User: The target is a PqqD family protein from a Deltaproteobacteria bacterium, possibly just one domain of it. Its sequence is: MRDPPERRNPVKQECERFSPDTIVQATPGKTFSAVEDEVVILDLEKGTYFALDEVGRFVWERLQAPKGVEELEAAILETYEVEPDVCRNDLLELLADLDRQGLIEIVE

The binder is a nanobody, numbered sequentially along its chain, and starts as: QVQLQESGGGLVQPGGSLRLSCAASGTVLSKNSNGWYRQAPGKERELVASITRYNIKLYAESVEGRFTISRDNVKNTLYLQMNSLKPEDTAMYYCRDDDYGSWGQGTQVTVSS

Co-folded model of the target and the binder:
Amino acid sequence: MRDPPERRNPVKQECERFSPDTIVQATPGKTFSAVEDEVVILDLEKGTYFALDEVGRFVWERLQAPKGVEELEAAILETYEVEPDVCRNDLLELLADLDRQGLIEIVE
Amino acid sequence: QVQLQESGGGLVQPGGSLRLSCAASGTVLSKNSNGWYRQAPGKERELVASITRYNIKLYAESVEGRFTISRDNVKNTLYLQMNSLKPEDTAMYYCRDDDYGSWGQGTQVTVSS
Repeated sequence: MRDPPERRNPVKQECERFSPDTIVQATPGKTFSAVEDEVVILDLEKGTYFALDEVGRFVWERLQAPKGVEELEAAILETYEVEPDVCRNDLLELLADLDRQGLIEIVE
Repeated sequence: QVQLQESGGGLVQPGGSLRLSCAASGTVLSKNSNGWYRQAPGKERELVASITRYNIKLYAESVEGRFTISRDNVKNTLYLQMNSLKPEDTAMYYCRDDDYGSWGQGTQVTVSS
């Protein structure tokens, strides 16, 4: 496979931290509010804030308590019209993004 | 080769609005993190807003809900909607593909009465 110039932050490697049995939760102490169909999360230490879309909000709200990756996947499949393989891949990449931003952490 | 072309800057009165555009080629924006940065004279370049591959949007607190980043995947174009503009928003605004570290040439935004 011929790839373009090497990326600074390879996403695939970060996704490999998550298996179906991995337990994750939202990083404690974040202030957040629902705004329309999104959620806004404050990071006062960095002087920034995050906005997550509808699916990201769905996941964020459930991660206010520890949840397994498989459990999150099942919840998404019950709520949205999406193929299981697409759901699994998109969820893992979303979790990698959230982890990179410091918004979630692995518990187990 | 990644190429980023900003447009939409200009002179606007305080309280006004502008929409910046960044047309990309040589990369697919929806597969990367990309964002808007700004640099005022004599200051360091700072993050204004970014959006990840999976639509996590990150904003500097200084824009106070006045700016919205978005991406049109069909046009391969990144946008920054800037509302309620203030004189302190005056800067050169740059588009960046964060995964490749590539920058556009910039577009000037000037907020003045």

Where does it sit?

Expert: It lies against the target's strand residues Gly47 to Leu52, a helical face from Asp90 to Gln101, and a loop around Arg7. All structures and outcomes here are computed, not measured.

User: The first trial is I56V. In the binder's CDR2, Ile56 nestles against the target's Leu52, Leu94, Asp97 and Leu98. What happens?

Expert: The modelled interaction gets weaker. Valine keeps only Leu52, and the binder's Tyr100 loses the target's Pro5. The shorter side chain probably fills this largely hydrophobic pocket less well. The starting design remains the template, meaning the best so far.

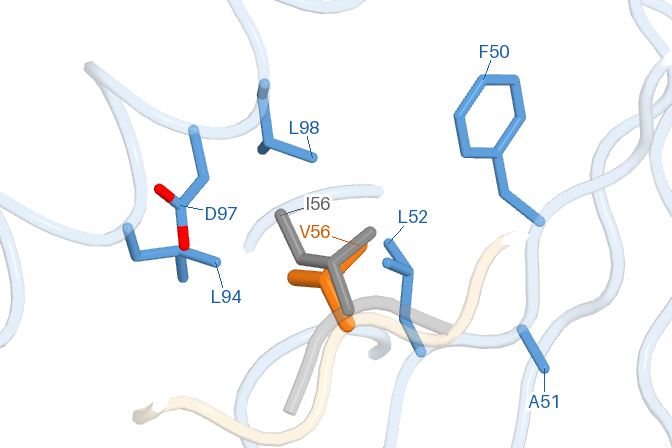
I56V beside the target's Leu52, Leu94, Asp97 and Leu98, with the old side chain gray, the new one orange and target residues blue. These views use one predicted model apiece and draw its polar contacts as dashes; the text counts only contacts that most of the models share.

User: What about T52R? The binder's Thr52 touches and hydrogen-bonds to the target's Asp97.

Expert: It ranks far lower, with no reliable placement of the binder. Arginine could pair with aspartate in principle, but may be too long for a spot that threonine already reaches.

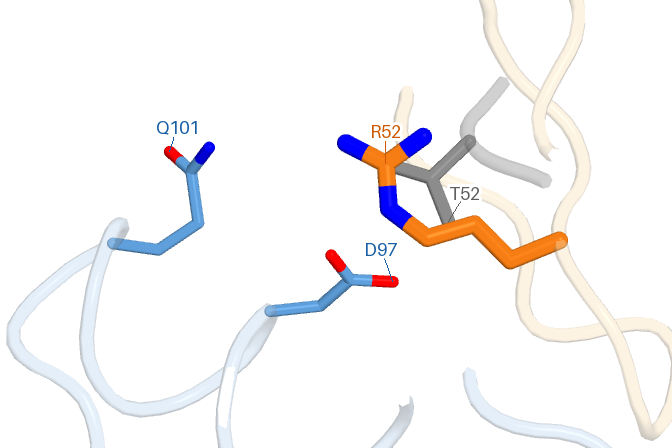
T52R near the target's Asp97 and Gln101.

User: Next is N55K/K57F. Asn55 grazes the target's Ala51 and Asp53. Lys57 forms a salt bridge with the target's Glu38 and meets Ala51, including through a backbone hydrogen bond.

Expert: The pair is computed to be strongly unfavorable, and the binding arrangement is uncertain. Phenylalanine cannot form a salt bridge, but either swap could be responsible.

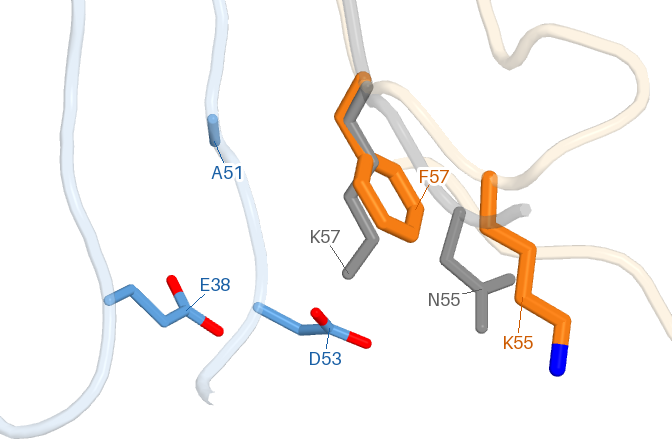
N55K/K57F with the target's Glu38, Ala51 and Asp53.

User: And L58E? Leu58 rests on the target's Thr48 and Phe50.

Expert: The modelled interaction gets stronger, so this becomes the template. Glutamate keeps those contacts, adds a hydrogen bond to Thr48 and forms a salt bridge with the target's Lys46. The binder's Glu64 also settles against the target's Tyr49. Glutamate likely suits the spot because its stem covers the surface while its tip finds polar partners.

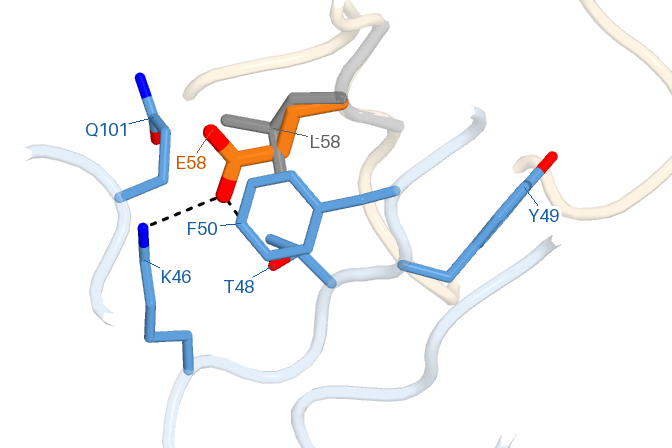
L58E with the target's Lys46, Thr48 and Phe50.

User: How does I56H/Y100L fare? Ile56 occupies the pocket by the target's Leu52, and Tyr100, in CDR3, lies against the target's Pro5 and Arg7.

Expert: Far lower in rank, without a trustworthy model of the complex. A polar histidine ring may fit poorly among leucines, though its effect cannot be separated from losing the tyrosine.

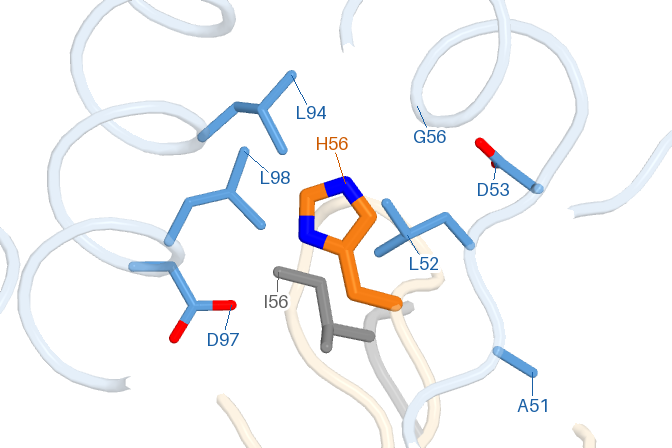
I56H among the target's Leu52, Leu94, Asp97 and Leu98.

User: What does I56V do on the Glu58 template? Ile56 still contacts the target's Leu52, Leu94, Asp97 and Leu98.

Expert: The rank is about level, and Ile56 stays. Valine touches Leu52 and Asp97 this time. The cost of shortening this side chain seems to depend on the rest of the design.

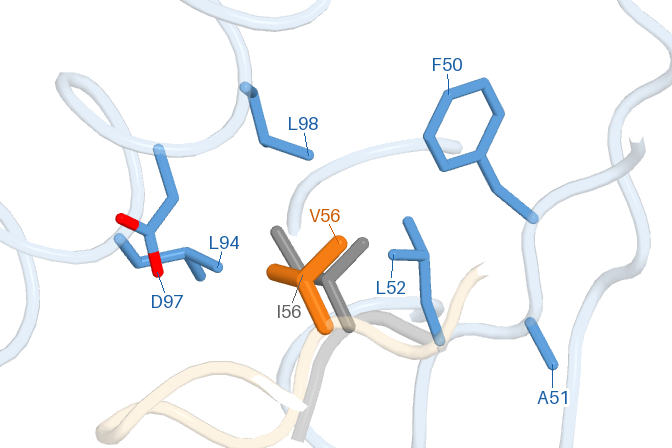
I56V with the target's Leu52, Leu94, Asp97 and Leu98.

User: Consider Y59R/Y100L. Tyr59 leans on the target's Tyr49, and their backbones hydrogen-bond. Tyr100 covers the target's Pro5 and Arg7.

Expert: This is computed to be unfavorable. Arg59 keeps the backbone bond but not the packing, and Leu100 finds no lasting partner. The binder's Gly65 loses its hydrogen bond to Tyr49, while its Glu61 moves against that residue. Losing either aromatic ring could contribute.

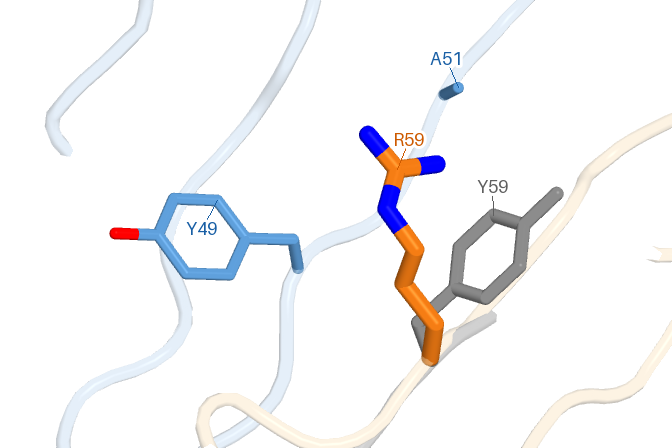
Y59R beside the target's Tyr49 and Ala51.

User: Then Y54F/Y59P? Tyr54 touches and hydrogen-bonds to the target's Asp90 and Glu93, while Tyr59 pairs with the target's Tyr49.

Expert: The modelled interaction gets much weaker, and no dependable structure emerges. Phenylalanine lacks the hydroxyl for those acids, and proline lacks the backbone NH used in strand pairing. Either loss could matter.

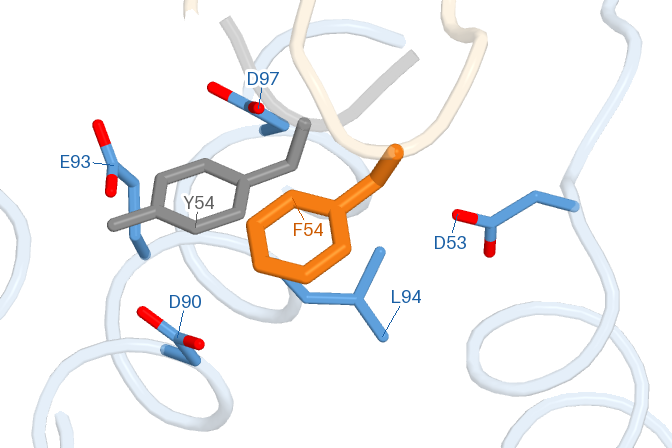
Y54F near the target's Asp90, Glu93 and Leu94.

User: What of I56V/Y100S? These replace the isoleucine in the target's leucine pocket and the tyrosine on its Pro5 and Arg7.

Expert: The rank hardly moves, and the template stands. Val56 touches Leu52 and Asp97, and Ser100 holds no stable contact. The binder shifts, its Arg53 losing a salt bridge and its Tyr54 a hydrogen bond, both to the target's Glu93. The contacts don't explain why this costs so little, but Tyr100 appears dispensable here.

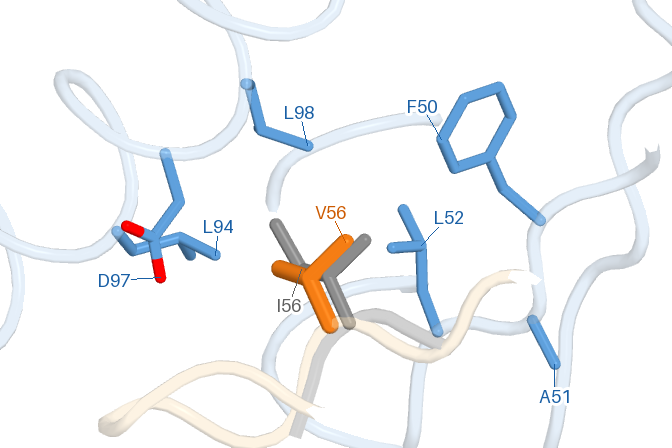
I56V facing the target's Leu52 and Asp97.

User: Now Y59D/G101V. Tyr59 sits on the target's Tyr49, and the binder's Gly101 just brushes the target's Arg8.

Expert: These swaps rank much lower, leaving the binder's position unresolved. Aspartate offers little surface to Tyr49, and branched valine may strain a backbone suited to glycine. The blame cannot be divided between them.

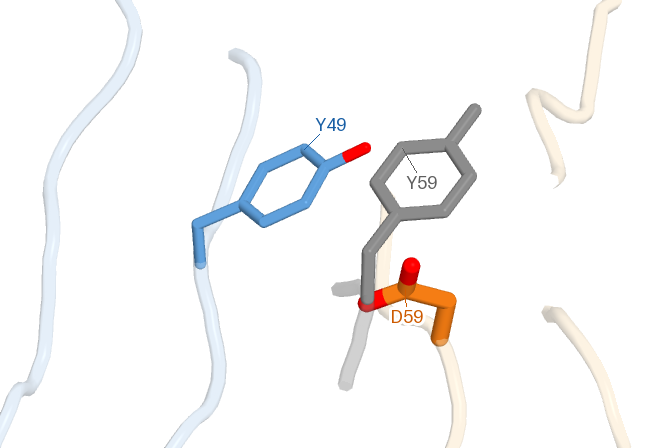
Y59D next to the target's Tyr49.

User: In CDR1, how about K31Y/N32Q? Lys31 skims the target's Arg7, and Asn32 hydrogen-bonds to it.

Expert: The modelled interaction is essentially unchanged, and neither swap is kept. Neither new residue contacts the target consistently, which suggests the Asn32 bond contributes little.

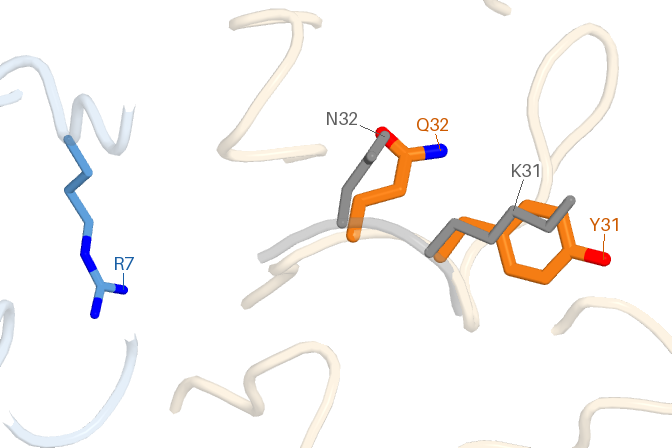
K31Y/N32Q near the target's Arg7.

User: And G101E, at the glycine that brushes the target's Arg8?

Expert: It is computed to be roughly neutral, so glycine stays. Glutamate lies along Arg8 and forms a salt bridge with it. An exposed ion pair may only repay the cost of shedding water.

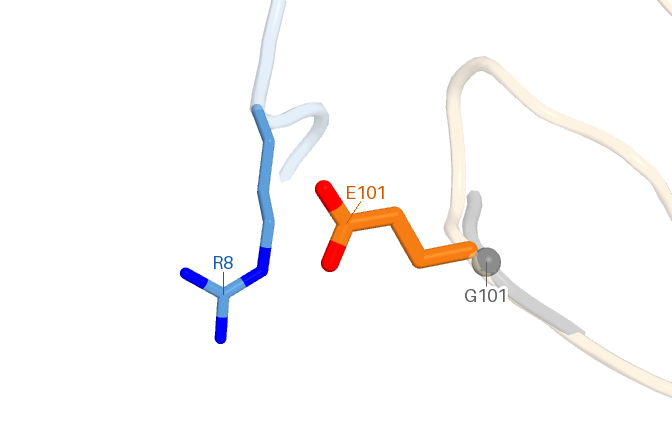
G101E beside the target's Arg8.

User: What about S30G? The binder's Ser30 has no regular contact with the target.

Expert: It ranks about the same and is not carried forward. Glycine makes no lasting contact either, as expected away from the interface. Elsewhere, the binder's Glu61 comes to touch the target's Thr48.

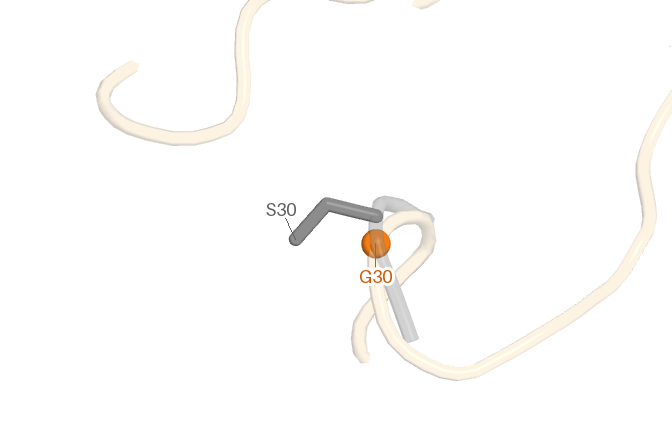
S30G, with no target residue close enough to be drawn.

User: Does G101A matter? The template's glycine has only its faint contact with the target's Arg8.

Expert: The modelled interaction holds steady, and the template is unchanged. Alanine has no persistent partner. Together with the glutamate result, this suggests that binder position 101 carries little of the interface.

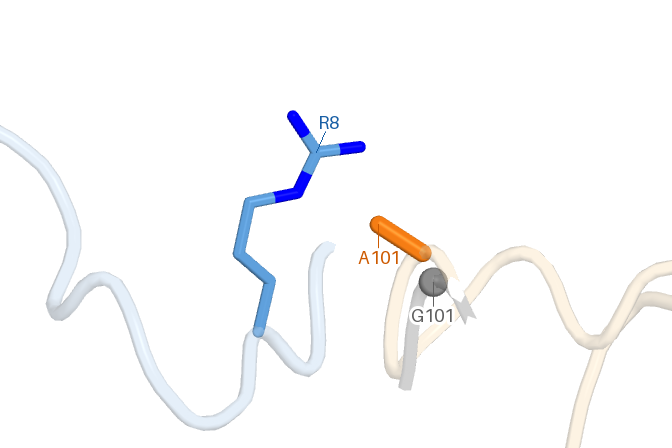
G101A near the target's Arg8.

User: Next comes V28D/Y54R. Val28, in CDR1, makes no sustained target contact. Tyr54 touches and hydrogen-bonds to the target's Asp90 and Glu93.

Expert: The pair is computed to be strongly favorable and becomes the template. Arg54 forms salt bridges with Asp90 and Glu93, lies along the helix as far as Leu94 and Asp97, and makes a backbone hydrogen bond to Asp97. The binder's Arg53 moves its salt bridge from Glu93 to Asp97, its Asp99 gains one with the target's Arg100, and its Gly65 loses the bond to Tyr49. Asp28 stays off the target. A long, positive side chain on this acidic helix is the likely explanation, though neither swap is tested alone.

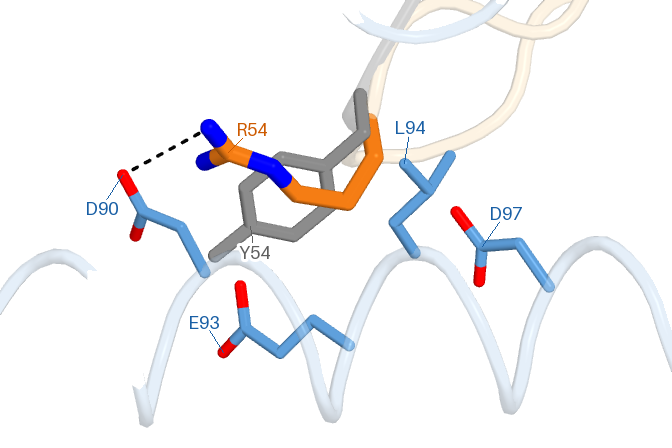
Y54R with the target's Asp90, Glu93, Leu94 and Asp97.

User: What does E58W do? Glu58 bridges to the target's Lys46, hydrogen-bonds to Thr48, and rests on Thr48 and Phe50.

Expert: It ranks lower, so Glu58 stays. Tryptophan keeps the packing but loses both polar links. The binder's Glu61 loses its backbone bond to the target's Gly47 and its Glu64 leaves Tyr49, although its Asn55 gains a hydrogen bond to Asp53. Extra bulk apparently cannot replace the charge pairing.

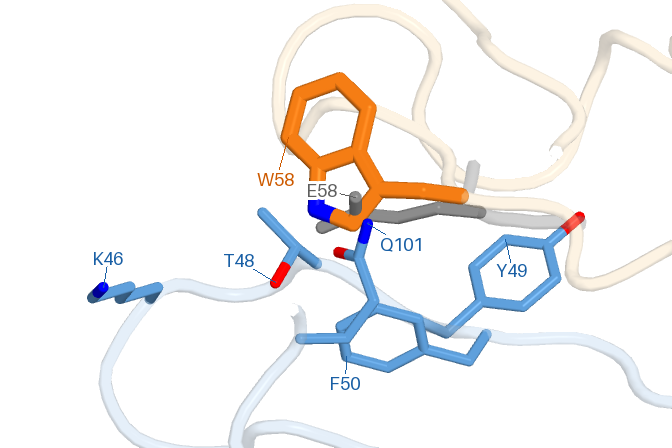
E58W with the target's Lys46, Thr48 and Phe50.

User: And E58K/Y59E? Glu58 engages the target's Lys46, Thr48 and Phe50, and Tyr59 pairs with its Tyr49.

Expert: The modelled interaction gets weaker. Lys58 still touches Thr48 and Phe50 and hydrogen-bonds to the target's Gln101, but the Lys46 bridge and Thr48 bond are gone. Glu59 keeps both packing and backbone bonding with Tyr49. The binder's Glu64 leaves Tyr49, and its Arg53 ends up near the like-charged Arg100 of the target. The charge reversal at 58 is a plausible cause, but Y59E may contribute.

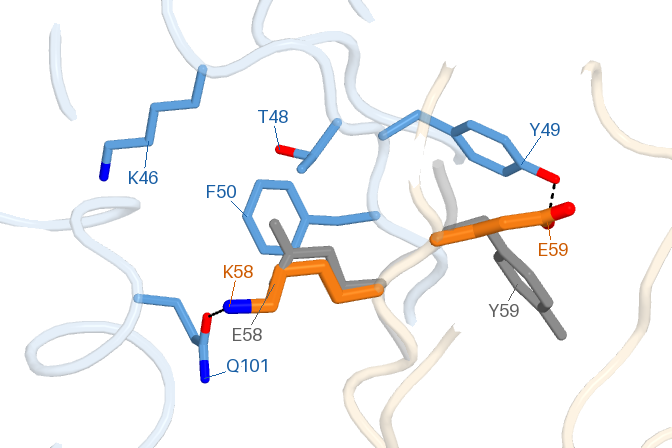
E58K/Y59E with the target's Lys46, Thr48, Tyr49, Phe50 and Gln101.

User: Which design is best overall?

Expert: The one carrying V28D/Y54R/L58E, which ranks far higher than the start and has a confidently predicted interface. Its sequence is: QVQLQESGGGLVQPGGSLRLSCAASGTDLSKNSNGWYRQAPGKERELVASITRRNIKEYAESVEGRFTISRDNVKNTLYLQMNSLKPEDTAMYYCRDDDYGSWGQGTQVTVSS

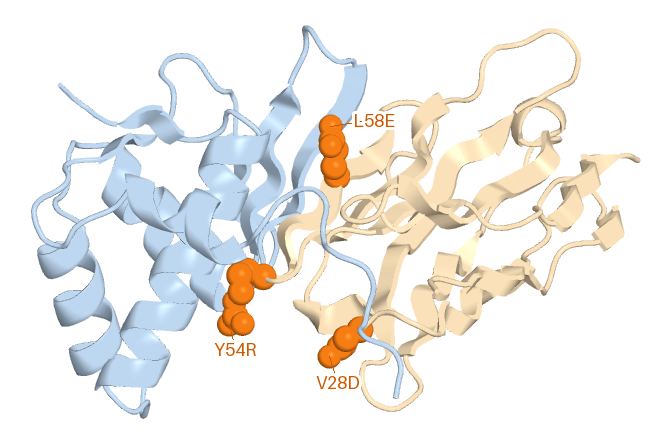
The final complex, with the target pale blue, the binder pale orange and side chains that differ from the start as orange spheres.

User: So what does this target want from a binder?

Expert: The predictions favor an interface carried by CDR2. Facing the acidic helix, they favor arginine at binder position 54, seen only together with Asp28, alongside Arg53 and a small hydrogen-bonding Thr52. Position 56 suits a branched hydrophobic residue in the leucine pocket, with isoleucine safer than valine. Along the target's strand, they favor glutamate at 58 to reach Lys46 and Thr48, tyrosine at 59 against Tyr49, and intact backbone pairing at 57, 59 and 61.

Contacts with the target's Arg7 loop seem more forgiving, as binder positions 31, 32, 100 and 101 each accept some swaps without a gain. The predictions argue against arginine at 52 and against giving up the acid at 58. They also disfavor histidine at 56, N55K/K57F, and replacing Tyr59, especially with proline or aspartate, though that evidence comes only from paired swaps.